Side-chain edits in a minibinder against a carboxymuconolactone decarboxylase family protein

The target is a carboxymuconolactone decarboxylase family protein from Actinomycetes.

Target sequence: MRSIVPGMPETGELNLRDGRLGEDLVEIGVVNVWSSLWAREGLSRRDRSLVTLGILMALGAEDELRSHVRIGLNNGLTRDEIAEVVYHASGYAGFPRAMAARKVAREALGE

Starting binder sequence: NKKKLLKALKKIKKAVKKVGKYGSGASDEALEAFVANKDKLAKASKHKLFSGAVNFLEYVIAEFPDSEDLKGDSKLAIKIIKLIEKFLKKQ

All structures and binding effects described here are predicted by computation, not measured in a laboratory.

Candidate 1. The starting binder is the current lead, and the edit is aspartate 69 to glutamate. Asp69 sits in a loop and forms a salt bridge with target Arg20. Predicted binding is on par with that of the current lead, which stays. Glu69 keeps the bridge and also rests against the arginine, so either acid seems able to reach it.

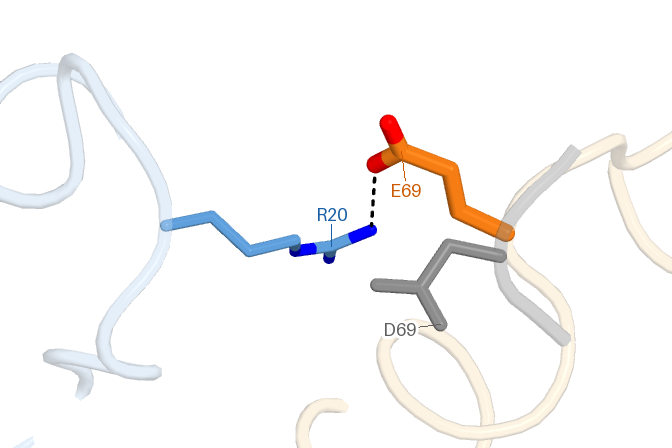
Aspartate 69 to glutamate, with the old side chain gray, the new one orange and target Arg20 blue. These views use one predicted model apiece and draw its polar contacts as dashes; the text follows the consensus of the predictions, so the two can differ.

Candidate 2. The edit is leucine 83 to tyrosine, in helix 4, where the leucine lies against target Pro9 and Leu14. In its presence, modelled binding appears unaffected. The binder shifts, and Tyr83 meets target Met8 and Leu14. Binder Lys86 gains a salt bridge to target Glu13 while binder Lys48 leaves target Ser35, so gains and losses may cancel.

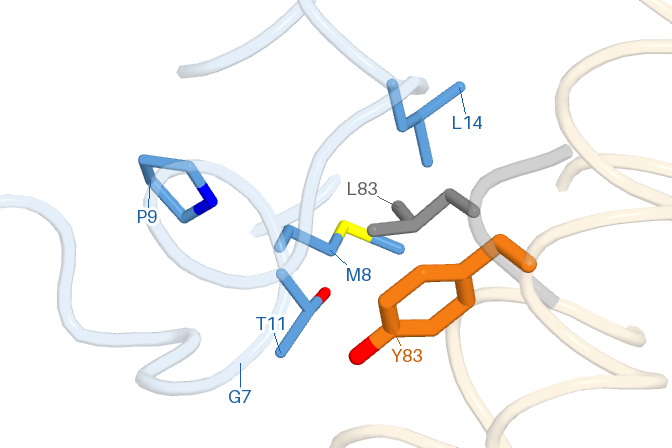
Leucine 83 to tyrosine, with target Met8, Pro9 and Leu14.

Candidate 3. The edit is alanine 62 to threonine, in helix 3, where the alanine's backbone hydrogen-bonds to target Arg70. Predicted affinity is neither gained nor lost. Thr62 keeps the bond and leans on that arginine, but binder Pro65 loses its own contact there, perhaps making an even trade.

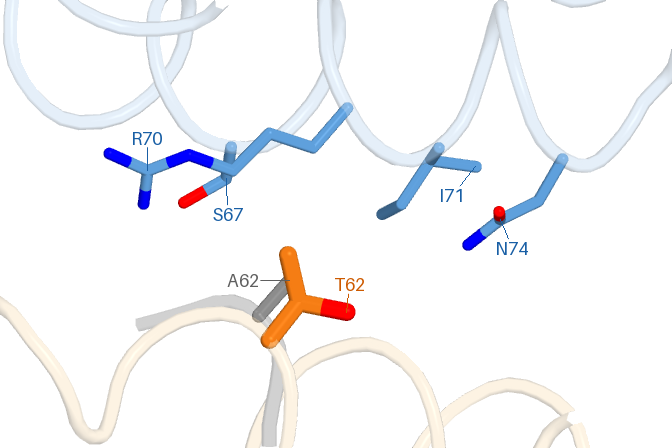
Alanine 62 to threonine, with target Ser67, Arg70, Ile71 and Asn74.

Candidate 4. The edit is lysine 48 to histidine. This helix 3 lysine lies along target Ser35 and Ala39, and its backbone hydrogen-bonds to the serine. The complex is predicted to form less readily, so Lys48 stays. The modelled placement is too uncertain to assign new contacts, though a ring may fit here less well than a long, flexible chain.

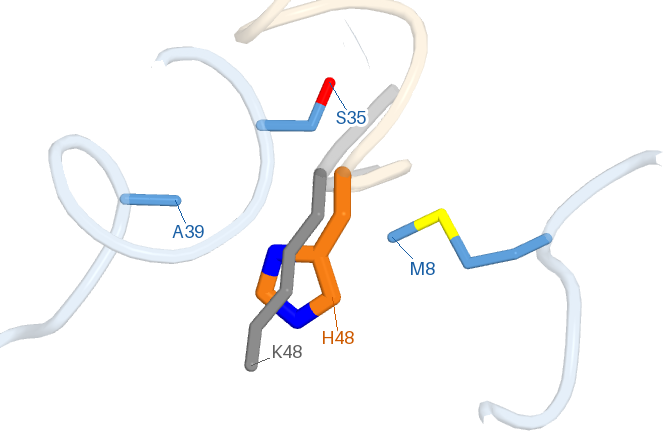
Lysine 48 to histidine, with target Met8, Ser35 and Ala39.

Candidate 5. The edit is tyrosine 59 to asparagine. From helix 3, the tyrosine contacts target Trp34, Glu64 and Ile71 and hydrogen-bonds to the glutamate. Predicted binding is worse than that of the current lead. No reliable arrangement of the complex emerges, but a small amide probably cannot replace the broad surface of an aromatic ring.

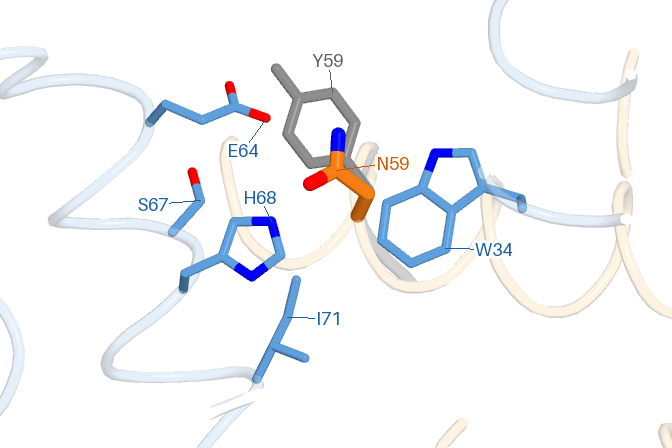
Tyrosine 59 to asparagine, with target Trp34, Glu64 and Ile71.

Candidate 6. The edit is alanine 62 to valine. The alanine's steady contact is its backbone hydrogen bond to target Arg70. With valine present, modelled binding appears greatly enhanced, and this candidate becomes the current lead. Val62 keeps the bond and nestles among target Ser67, Arg70 and Ile71, while binder Lys79 and Leu83 gain contact with target Leu16. Threonine has a similar shape but carries a hydroxyl in place of one methyl, so the benefit likely comes from filling this space with a wholly nonpolar group.

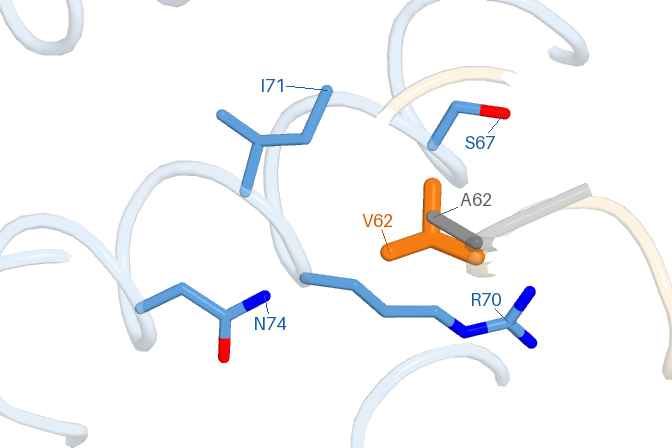
Alanine 62 to valine, with target Ser67, Arg70, Ile71 and Asn74.

Candidate 7. The edit is lysine 86 to methionine, at a helix 4 position with no lasting target contact. Computed affinity neither rises nor falls. Met86 does not engage the target either, which suggests that the charge here matters little.

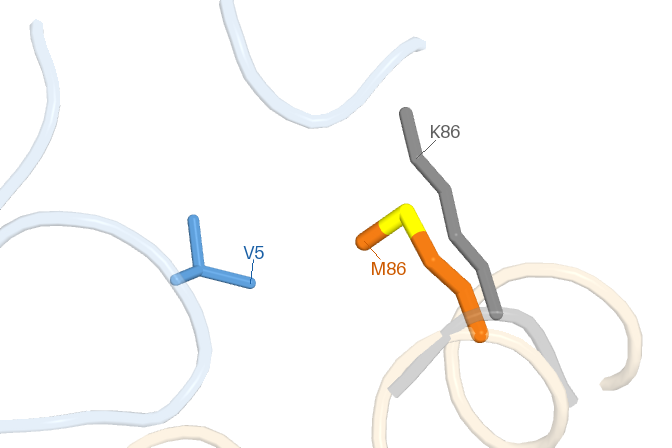
Lysine 86 to methionine, with target Val5.

Candidate 8. The edit is glycine 20 to alanine, in helix 1, where the glycine has no steady partner on the target. The complex is expected to form as readily as before. Ala20 also stays clear of the target. Alanine generally favors helices more than glycine does, but no benefit shows here.

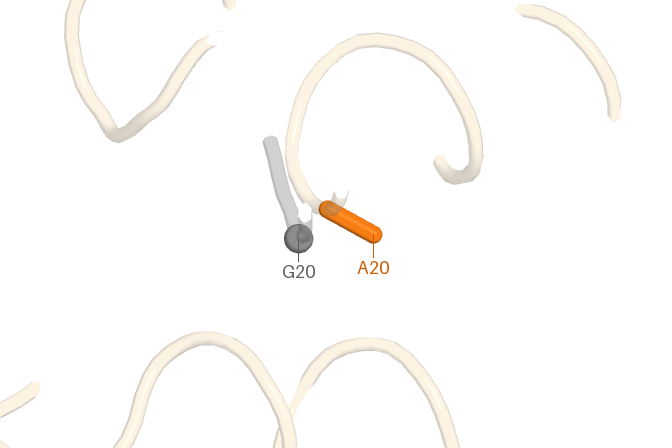
Glycine 20 to alanine, with no target residue near enough to draw.

Candidate 9. The edit is aspartate 73 to leucine. In the current lead, this helix 4 aspartate forms a salt bridge with target Arg20. Predicted binding after the edit is worse, and Asp73 stays. Leu73 finds no stable contact, and nearby binder Leu76 and Leu83 lose target Val26 and Leu16, respectively. The charge pair probably helps hold this helix against the target.

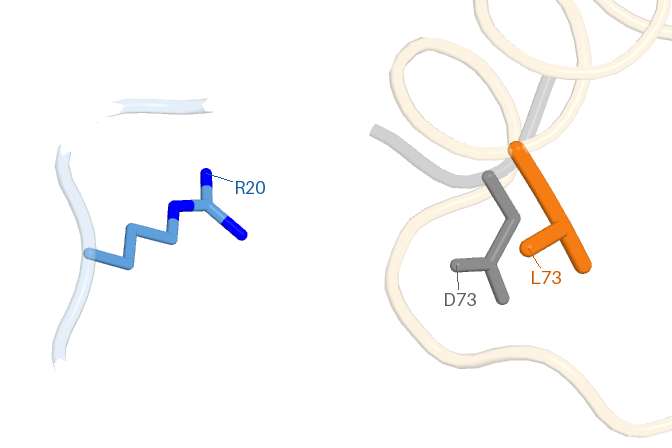
Aspartate 73 to leucine, with target Arg20.

Candidate 10. The edit is valine 62 to tryptophan, replacing the side chain that sits among target Ser67, Arg70 and Ile71. In its presence, modelled binding appears sharply diminished, so Val62 stays. Trp62 retains the backbone bond and contact with the arginine but loses the serine and isoleucine. Its double ring is probably too bulky for the space, so size seems to matter along with hydrophobicity.

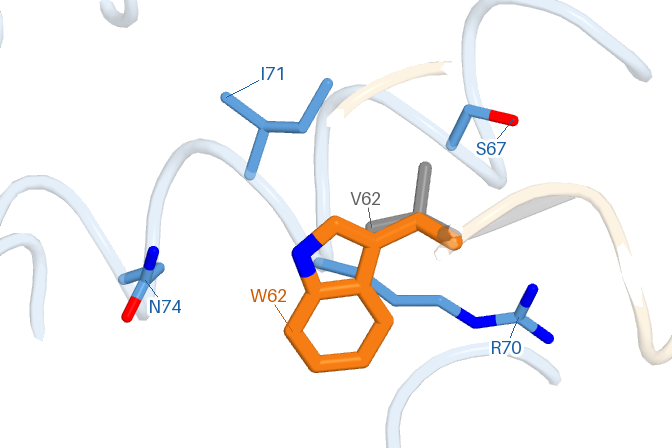
Valine 62 to tryptophan, with target Ser67, Arg70, Ile71 and Asn74.

Candidate 11. The edit is alanine 42 to leucine, in helix 2, where the alanine makes no sustained target contact. As a result, predicted affinity is gained, and Leu42 joins Val62 in the current lead. The leucine reaches target Arg45, plausibly covering the nonpolar stretch of its side chain. This seems to outweigh two losses: the salt bridge from binder Glu58 to that arginine, and the hydrogen bond from binder Lys38 to the backbone of target Asn74.

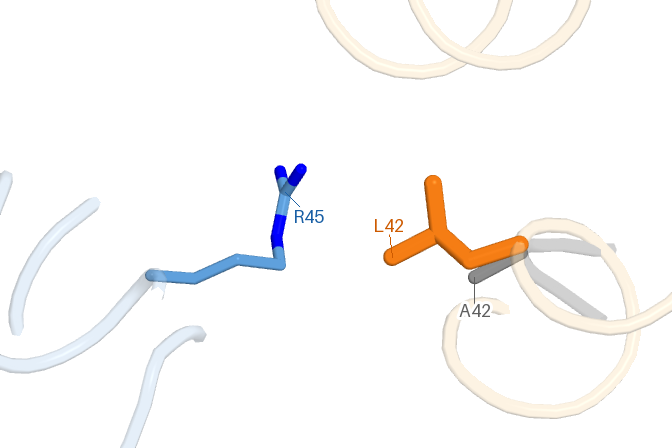
Alanine 42 to leucine, with target Arg45.

Candidate 12. The edit is tyrosine 59 to threonine. The tyrosine spans target Trp34, Glu64 and Ile71, with a hydrogen bond to the glutamate. Upon this edit, the complex is predicted to form less readily. Thr59 touches only the tryptophan, and binder Asp69 and Asp73 both lose their bridges to target Arg20. Like asparagine, threonine likely lacks the reach to do the tyrosine's job.

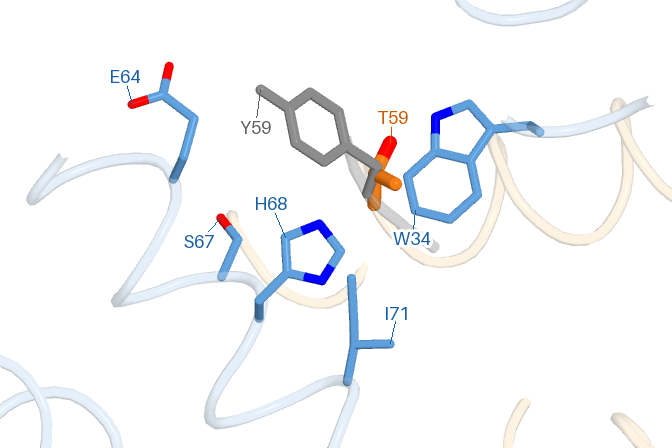
Tyrosine 59 to threonine, with target Trp34, Glu64 and Ile71.

Candidate 13. The edit is asparagine 55 to leucine, in helix 3. The asparagine rests on target Trp34 and hydrogen-bonds to its backbone and to target Arg45. Predicted binding is better than that of the current lead, and the edit is carried forward. Leu55 gives up those bonds and presses against target Trp34, Trp38 and Arg45. A polar group must shed water to bond at an interface, so a nonpolar side chain may be the better bargain beside these aromatic rings.

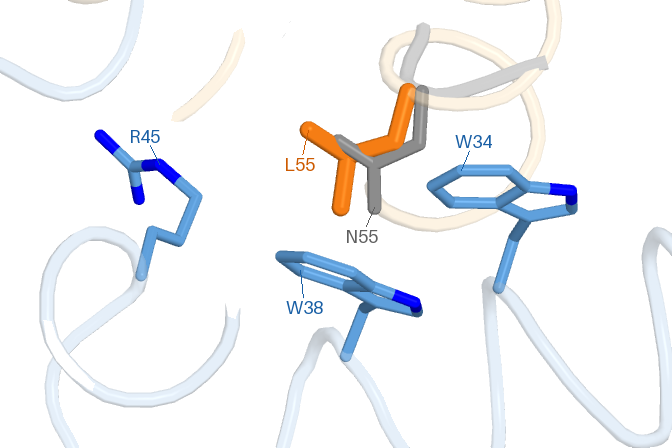
Asparagine 55 to leucine, with target Trp34, Trp38 and Arg45.

Candidate 14. The edit is serine 51 to glutamine, at a helix 3 position that only grazes target Ala39. Modelled binding appears unaffected. Gln51 makes the same marginal contact, so its extra length apparently finds no use.

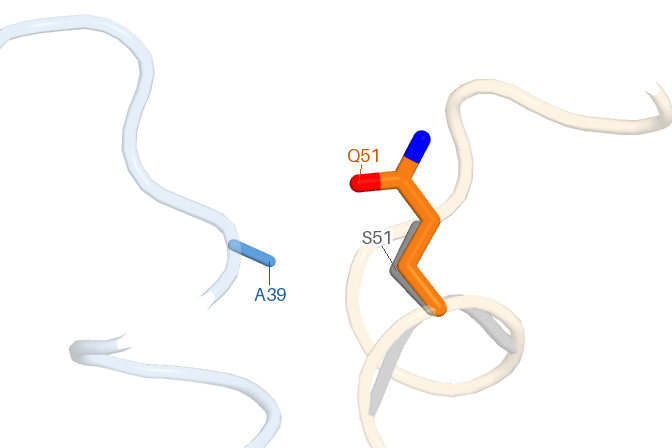
Serine 51 to glutamine, with target Ala39.

Candidate 15. The edit is leucine 31 to glutamate, in helix 2, where the leucine just brushes target Asn74. Predicted affinity is neither gained nor lost. Glu31 hydrogen-bonds to that asparagine and forms a salt bridge with target Arg70. However, the arginine loses its bridge to binder Asp66 and its bond to the backbone of binder Val62, so the new interactions may simply replace old ones.

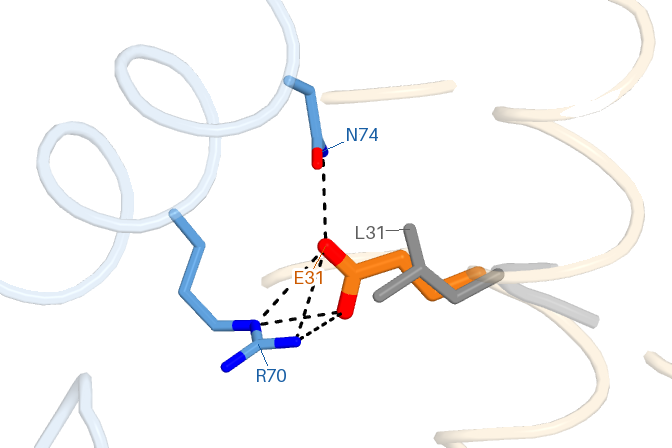
Leucine 31 to glutamate, with target Arg70 and Asn74.

Candidate 16. The edit is histidine 47 to serine. This loop histidine makes glancing contact with target Pro6 and Gly7. The complex is expected to form as readily as with the current lead. Ser47 has no persistent contact, suggesting that the histidine contributes little.

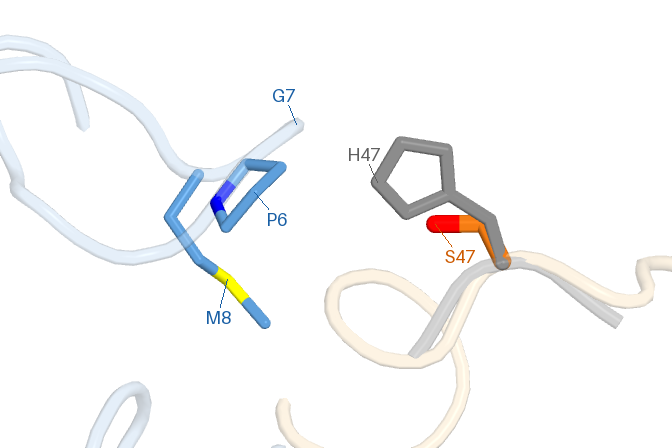
Histidine 47 to serine, with target Pro6, Gly7 and Met8.

Candidate 17. The edit is alanine 53 to leucine, in helix 3, where the alanine scarcely reaches target Val30. Predicted binding is on par with that of the current lead. Leu53 settles against that valine, and binder Leu76 replaces binder Lys79 against target Leu16. The contacts do not explain why the added packing brings no gain.

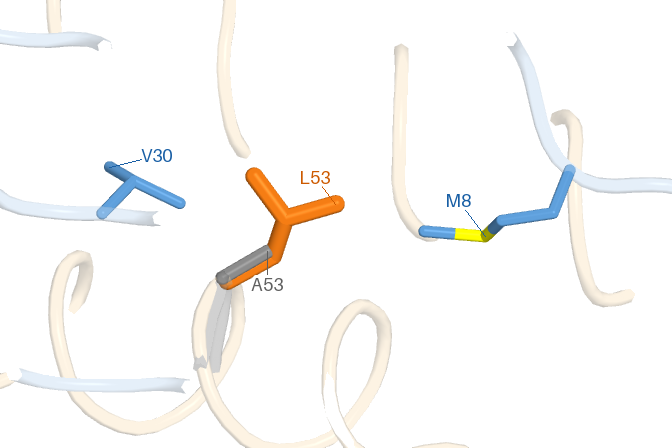
Alanine 53 to leucine, with target Met8 and Val30.

Candidate 18. The edit is valine 62 to alanine, shortening the side chain that meets target Ser67, Arg70 and Ile71. In its presence, modelled binding appears diminished, and valine is kept. Ala62 retains the backbone bond but packs only against the isoleucine, and binder Glu63 loses its hydrogen bond to the serine. Alanine probably underfills the space, even with Leu42 and Leu55 present in the binder.

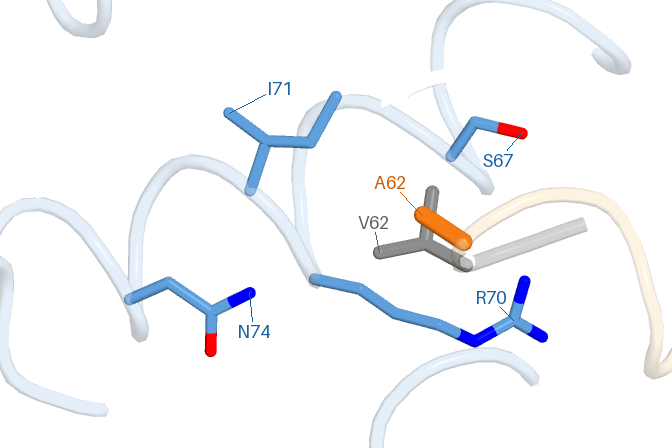
Valine 62 to alanine, with target Ser67, Arg70, Ile71 and Asn74.

Candidate 19. The edit is histidine 47 to tryptophan, at the loop position that skims target Pro6 and Gly7. Computed affinity is essentially unchanged. Trp47 only grazes the proline. Since small and large replacements fare alike, this position likely lies at the margin of the interface.

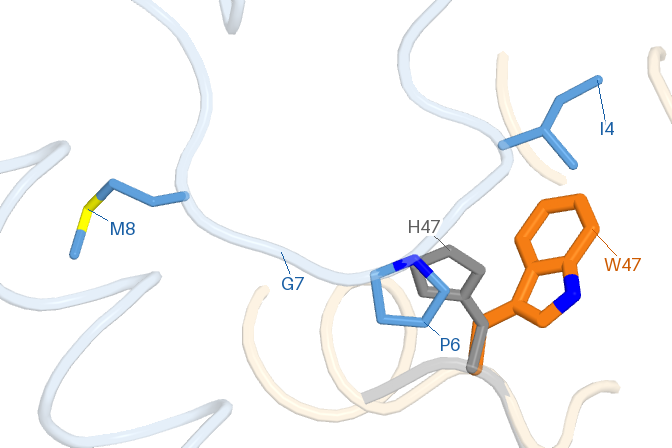
Histidine 47 to tryptophan, with target Ile4, Pro6, Gly7 and Met8.

The best design overall is candidate 13, which combines alanine 62 to valine, alanine 42 to leucine and asparagine 55 to leucine. It is predicted to bind far better than the starting binder, and its interface is modelled with confidence.

Final binder sequence: NKKKLLKALKKIKKAVKKVGKYGSGASDEALEAFVANKDKLLKASKHKLFSGAVLFLEYVIVEFPDSEDLKGDSKLAIKIIKLIEKFLKKQ

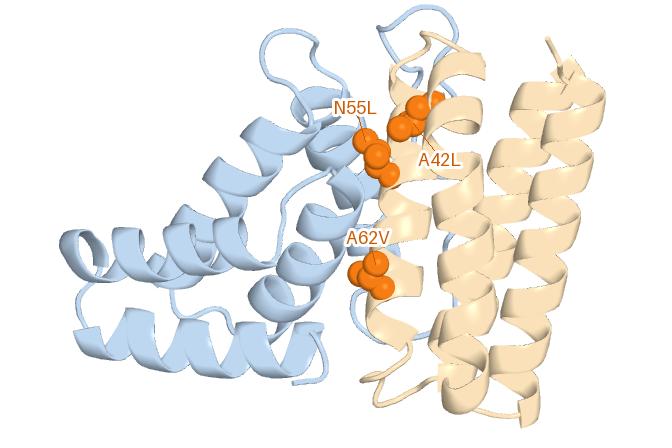
The final complex, with the target pale blue, the binder pale orange and the side chains that differ from the start as orange spheres.

Against this target, the predictions favor an interface centered on binder helix 3. Position 62 does best with a compact nonpolar side chain, valine, among target Ser67, Arg70 and Ile71. Position 59 favors tyrosine, which spans target Trp34 and Ile71 and hydrogen-bonds to target Glu64. Leucine suits position 55, against target Trp34, Trp38 and Arg45, and also position 42 in helix 2, against the same arginine. Around this core, the predictions favor keeping binder Lys48 along target Ser35 and Ala39, and an acid at binder position 73 to pair with target Arg20.

They disfavor alanine and especially tryptophan at binder position 62, small polar residues at 59, histidine at 48 and leucine at 73. The edits tried at binder positions 20, 31, 47, 51, 53, 69, 83 and 86 leave predicted binding about the same, even where they add a contact.